The target was a PAS domain-containing protein from Ferrovibrio.

Target sequence: MSDMHNDTPSPHPAATALQVKGYEELPLSALQHYPMLARCHAAWLQARLGDRLPAVVAVEALPAEVLPYTMLLDYLPAQRDVRVRLAGNYVGERTSEDEGGRRLGNFFNAHDADIVFTSMELVATTRQASLARRSYVSLEGNQLSYVRLILPLSADGSTVTGFFKTIEPATLVKQPVA

Starting minibinder sequence: MFFFDWDHPENYTPLEQLMAYTMVYYVRHREAPDVDELTEKFKKIFPGYSEEEVRELVRDAREIVAALFF

Structure prediction before any mutation:
């Protein structure tokens, strides 16, 4: 009796295979061109107490237009990882915290996951908002680009424990790679 | 008060509704939902859209959501 599967290590299951295509850090003064992000940044600044980072950004202070594009992320520096955490009662159901499938390796290969982690690590180290243009190429060959804002969050006011991430919806562009 | 209100889907475009569903699915299952299954589910929800139009919105939602996580 032989129960042979091919013994070659399987490549990653058919998860989304994004390729990091581009990254351009923008000065925060560029927020004048991205009104939904400017409002998110202002809400985050208002939630701070002096130099202390907020634990949350109040949803009622955010433009409704960004909510479908918004992620809450846990910062896991010991594992060099970031974990997606959905907040709130209207994503349908709460996501389980113990599912290991919501980390960088579930979305990117190891090289691109390290690129993404490094950009998050910089936000956590500087404790400053990050405004950037990001682009990716999907396996279907489409280029996706947008301007995004990442805001560091802290449960204790000083150590970054998470991020609020969203985009300016009008900047989201999908086009075939020619 | 949080990111998507399933009790009031009329506040969102069909693409936004599909994106919200796809985002939750992806987080829970580590993969995008199947195009045919999602199209079948949502064609009944979007009566003003043909099946082909719903299928294209499903494909758009899947690509966009995958790119939005980070």

All structures and binding effects described here were computed, not measured.

Were the binder to take on Y12→Q and R28→M, the predicted result would be a loss of binding. The variant could not be placed reliably on the target. Binder Y12, in a loop, had rested against target P68, while R28 in helix 1 had no stable partner. Losing the ring against proline may have mattered, but the two mutations were not separated. The starting design remained the incumbent.

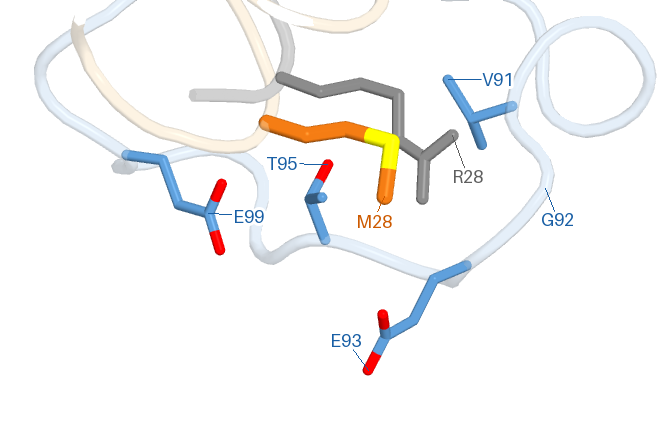
R28→M near target E93, T95 and E99, with the old side chain gray, the new one orange and target residues blue. In every panel, a dashed line is a polar contact in that particular model; the discussion ignores those that don't recur across predictions.

Predicted affinity for the target after V27→L, A32→S and A66→L was greatly improved, and this variant became the incumbent. In helix 1, L27 traded valine's contacts with target L86 and R102 for target V84 and F107. In helix 3, L66 met target L18, as alanine had, and loop residue S32 stayed off the interface. The pose shifted, bringing binder F69 against target L104 and F108 while binder F70 lost some contacts. The larger leucines plausibly filled the hydrophobic surface better, though neither could be credited alone.

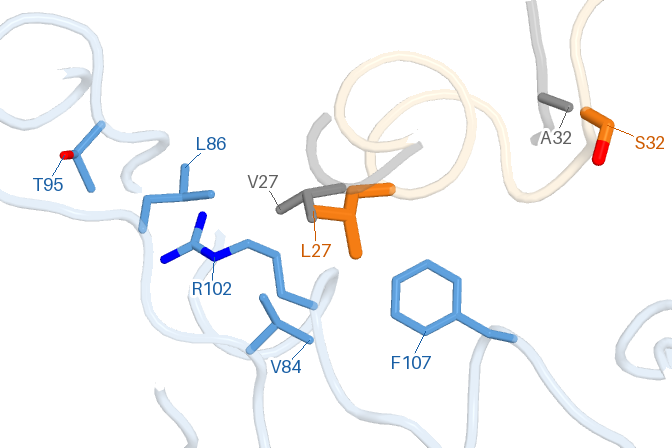
V27→L and A32→S, with target V84, L86, R102 and F107.

Scoring F3→R, Y12→I, E63→H and I64→W suggested much poorer binding, with no trustworthy pose, so the incumbent stood. Binder F3 had covered a nonpolar patch including target V59, L67 and L72, an unlikely home for arginine. In helix 3, E63 had hydrogen-bonded to target S138 and N142 and formed a salt bridge with target K174, which a mostly neutral histidine would struggle to replace. Binder I64 had touched target L172, while Y12 had no steady contact in this incumbent.

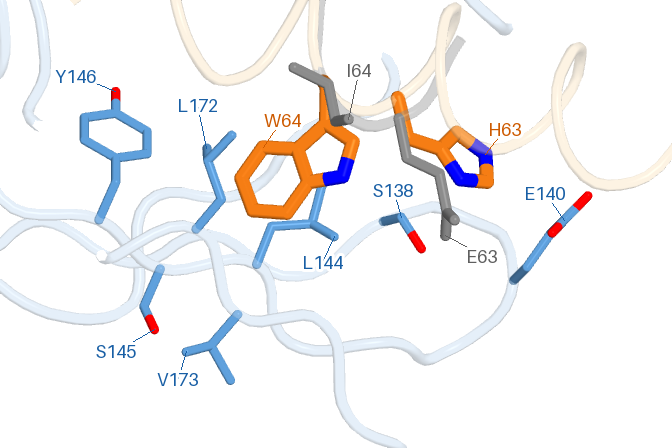
E63→H and I64→W, with target S138, E140, L144 and L172.

The variant with R30→G and A67→G showed better predicted binding and was carried forward. Loop residue R30 had lain against target N106 and F107, whereas glycine only grazed target G100 and G101. Binder G67 kept the backbone hydrogen bond to target Y146. The pose moved again, and binder Y26 gained hydrogen bonds to the backbone of target G101 and N106. Removing side chains may have let the two chains settle together more closely.

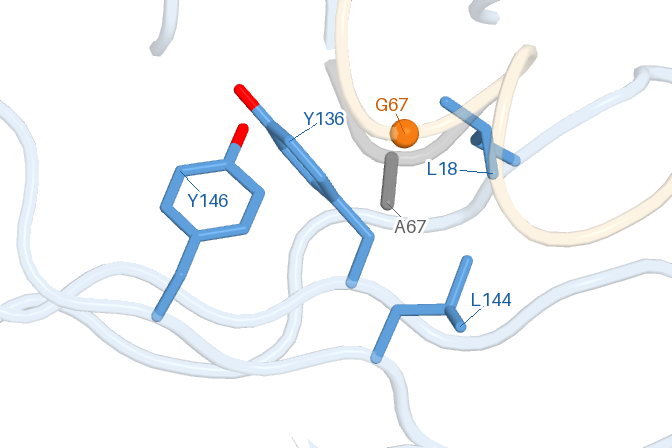
A67→G, with target L18, Y136, L144 and Y146.

As far as modelled binding went, L66→K with F69→I was detrimental, and both were dropped. Binder K66 still reached target L18 but lost F107. Binder I69 kept target M71 and F107 while exchanging V84 for F108, and binder Y26 lost its new hydrogen bonds. A charged lysine probably suited this oily surface less well than leucine, although the branched isoleucine could also have contributed.

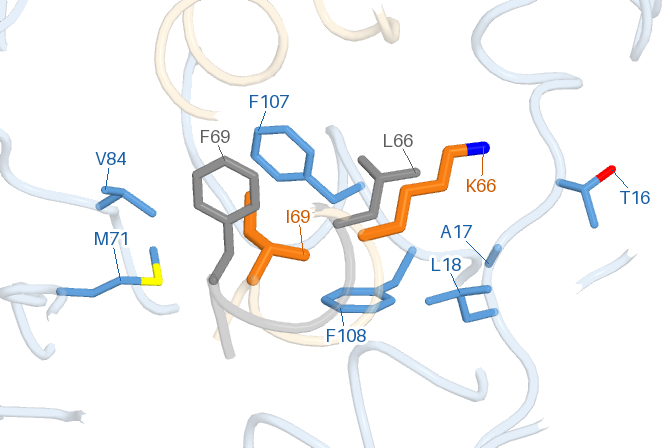
F69→I and L66→K, with target L18, M71, V84, F107 and F108.

Benchmarked against the incumbent, the variant with M1→V, F3→Q, D60→Q and L66→Y ranked lower for predicted binding and was set aside. Binder Q3 retained only target V59 from phenylalanine's hydrophobic patch. In helix 3, neutral Q60 gave up the salt bridge to target K174. There were gains too: binder V1 reached target P68 and Y90, and binder Y66 added target L139 and a hydrogen bond to the N106 backbone. These apparently did not offset the losses.

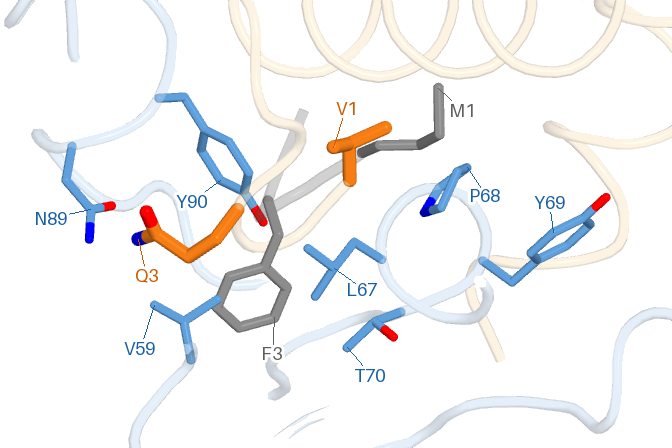
M1→V and F3→Q, with target V59, L67, P68, T70 and Y90.

Were the binder to take on F2→W and M23→E, the expected result would be essentially no change in binding. Binder F2 had only brushed the target, whereas tryptophan lay against target L72, R85, L86 and A87 and hydrogen-bonded to the R85 backbone. In helix 1, E23 kept methionine's contact with target M71. A charge beside that nonpolar residue might have cancelled a gain from tryptophan, or neither mutation mattered much. The incumbent was retained.

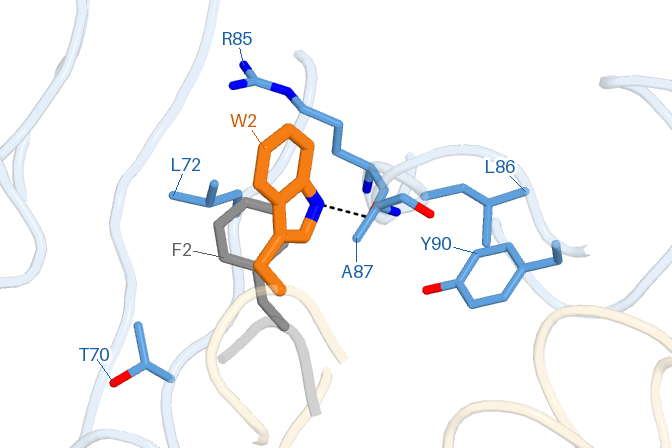
F2→W, with target L72, R85, L86 and A87.

Computed affinity after G30→R, L66→G and G67→A was reduced, leaving the incumbent in place. The restored binder R30 touched target N106 and A67 touched target Y136, but G66 lost leucine's contacts with target L18 and F107. Binder Y26 and L27 also lost backbone hydrogen bonds to target G101. Because two reversions accompanied the removal of the leucine, the cost of each remained unknown.

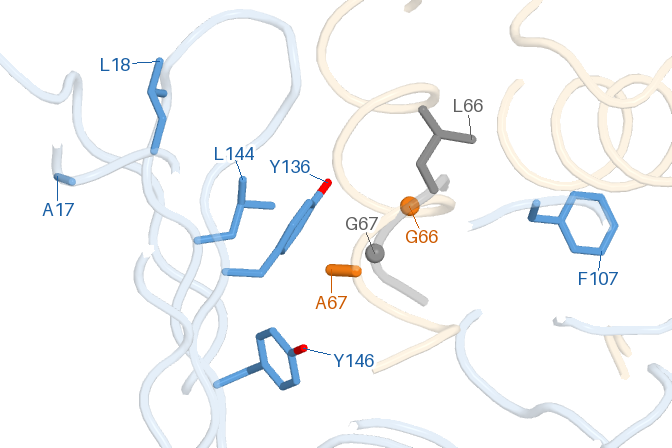
G67→A and L66→G, with target L18, F107, Y136 and Y146.

Scoring M1→G, F3→L, V24→L and F69→M suggested better binding, and all four entered the incumbent. Binder G1 made a backbone hydrogen bond with target T70, where methionine had made no steady contact. Binder L3 still covered target V59, L67 and T70, and M69 kept target V84 and F107, so each stayed hydrophobic while giving up one partner. L24 in helix 1 remained off the interface. Binder F4, Y12 and E16 gained contacts with target P68, A64 and Y69, respectively, although Y26 lost some hydrogen bonding. A better-seated N-terminal region was a plausible explanation.

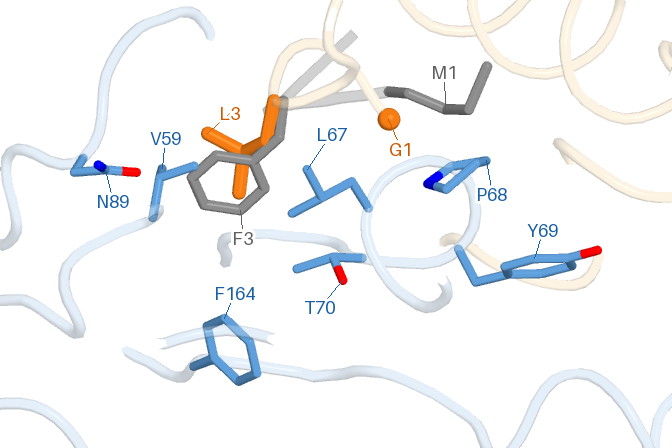
F3→L and M1→G, with target V59, L67, P68 and T70.

The variant with F2→L, L3→V and G67→L showed much poorer predicted binding and was discarded. Binder L2 left phenylalanine's site on target L72, A87 and G88 for T70 and M71, while V3 kept leucine's partners and added target Y90. Binder L67 gained target L18, Y136 and L144, but the contacts of binder F4 and Y12 with target P68 and A64 disappeared. Bulk at position 67 may have disturbed the overall fit, though the contacts alone did not explain so large a drop.

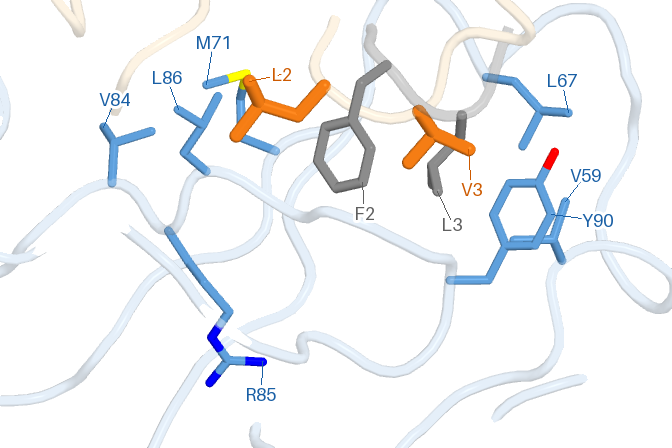
F2→L and L3→V, with target V59, L67, M71 and Y90.

As far as predicted binding went, the combination of F2→Y, L3→I, G67→S and F70→L was strongly detrimental, and none was kept. The binder's terminal F70 had occupied a broad hydrophobic pocket including target L73, V82, V84, L104, F107, F108 and M120. Leucine reached only V82, L104 and F107, and its backbone hydrogen bond moved from target Y136 to K165. Binder Y2 shifted toward target P68, I3 lost target T70, and S67 added target Y136. The underfilled pocket seemed the likeliest cause, though it was not isolated.

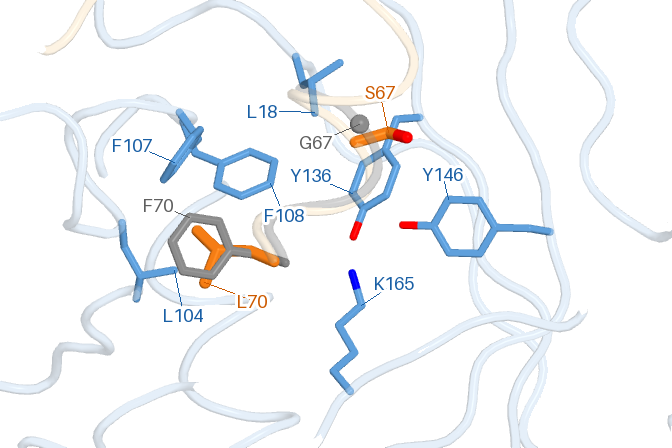
F70→L and G67→S, with target L104, F107, F108, Y136 and K165.

Benchmarked against the incumbent, the variant with E16→L, Y26→G and E63→K ranked far lower for predicted binding and yielded no dependable complex, so it was dropped. In helix 1, E16 had hydrogen-bonded to target Y69, which a leucine side chain cannot do. Binder Y26 had spanned target G101 and F107 with a ring that glycine lacks. Lysine at position 63 would put a positive charge where glutamate had paired with target K174. Any of these could have destabilized the interface.

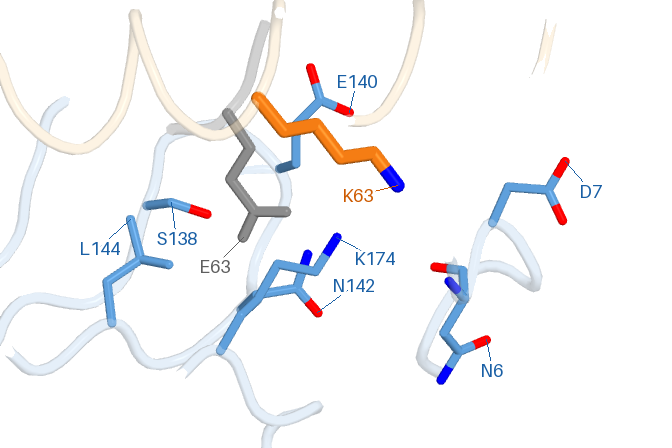
E63→K, with target S138, E140, N142 and K174.

Were the binder to take on E16→K, Y26→L, I64→N and L68→E, the predicted result would be a large loss of binding. No pose was convincing, and the incumbent stood. Binder L68 in helix 3 had nestled against target Y69, Y146 and I167, and I64 against target L172. Polar replacements would probably be costly to bury there. The variant also removed the side chains with which binder E16 and Y26 had hydrogen-bonded to the target.

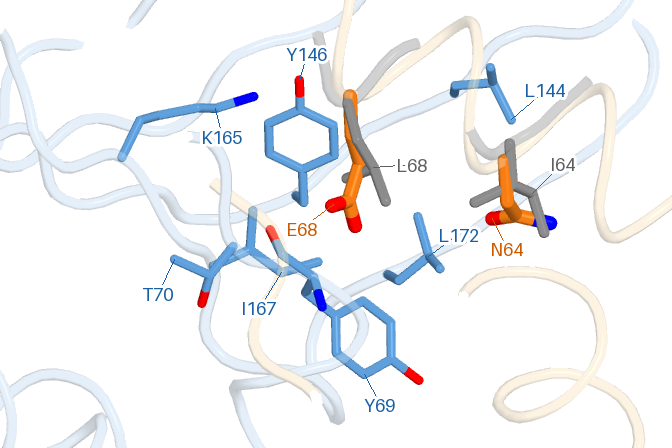
L68→E and I64→N laid onto the incumbent's pose, with target Y69, Y146, I167 and L172.

Predicted affinity after F2→I, L27→V and G67→A was about unchanged, and the incumbent was kept. Binder I2 retained only target A87, and V27 moved from target V84 and R102 to L86. Binder A67 kept the backbone bond to target Y146 and touched target L144, as binder E63 and I64 now did too. Since this reversed two earlier mutations at little net cost, neither L27 nor G67 appeared indispensable.

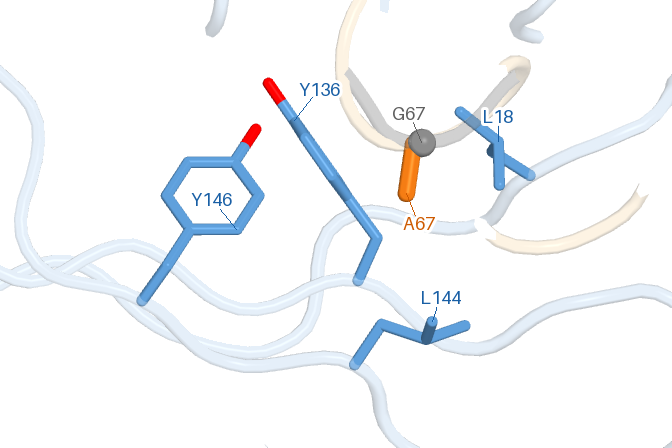
G67→A, with target L18, Y136, L144 and Y146.

Scoring F2→N, L27→R and E63→L suggested poorer binding, and the variant was not adopted. Binder R27 formed a salt bridge with target E93 but left target V84, and N2 exchanged phenylalanine's contacts for target N89. Binder L63 still touched target K174 but could make neither the salt bridge nor the hydrogen bonds to target S138 and N142. The new ion pair apparently did not make up for the lost polar network and nonpolar contacts.

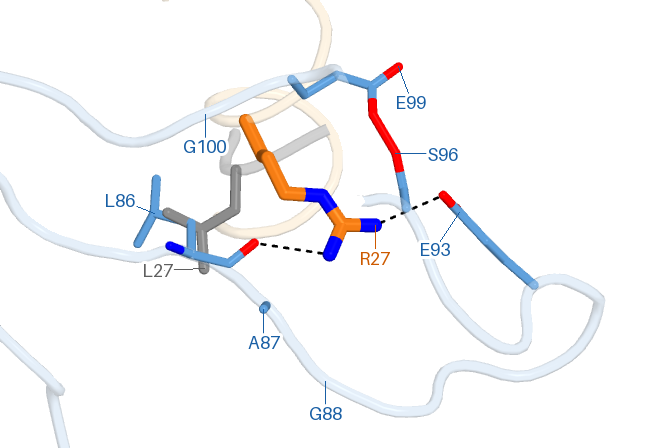
L27→R, with target L86, A87 and E93.

The best design overall carried M1→G, F3→L, V24→L, V27→L, R30→G, A32→S, A66→L, A67→G and F69→M. Its predicted binding was far better than that of the start, and its modelled interface was confident.

Final sequence: GFLFDWDHPENYTPLEQLMAYTMLYYLRHGESPDVDELTEKFKKIFPGYSEEEVRELVRDAREIVLGLMF

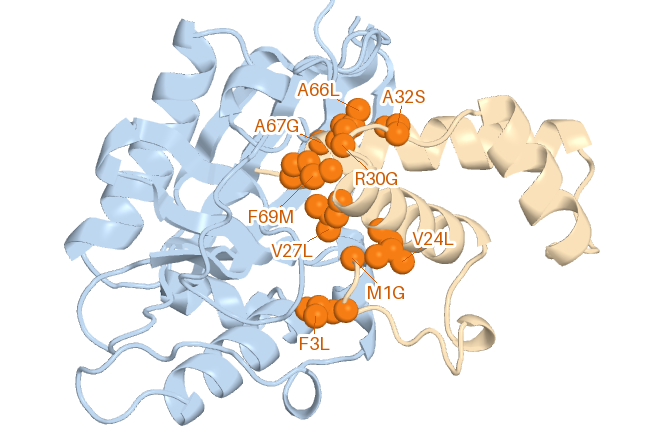
The final complex, with the target pale blue, the binder pale orange and side chains that differ from the start as orange spheres.

The predictions favored a hydrophobic binder C-terminus: phenylalanine at 70 in the pocket around target V82, L104 and F108, leucine at 68 against target Y146 and I167, and nonpolar residues at 64, 66 and 69. Binder position 67 did best with glycine and tolerated alanine. Beside these, the predictions favored an acidic pair, D60 and E63, facing target K174, with E63 also bonding to target S138 and N142.

Elsewhere on the binder, they favored Y26 against target G101 and F107, leucine or valine at 27, E16 bonding to target Y69, and leucine or phenylalanine at 3 over target V59 and L67. Binder position 2 appeared to accept several hydrophobic side chains.

Because mutations always came in groups, these preferences were inferences. The predictions argued against polar or charged residues at binder positions 3, 64 and 68, anything larger than alanine at 67, a smaller side chain at 70, and replacing E63 or Y26.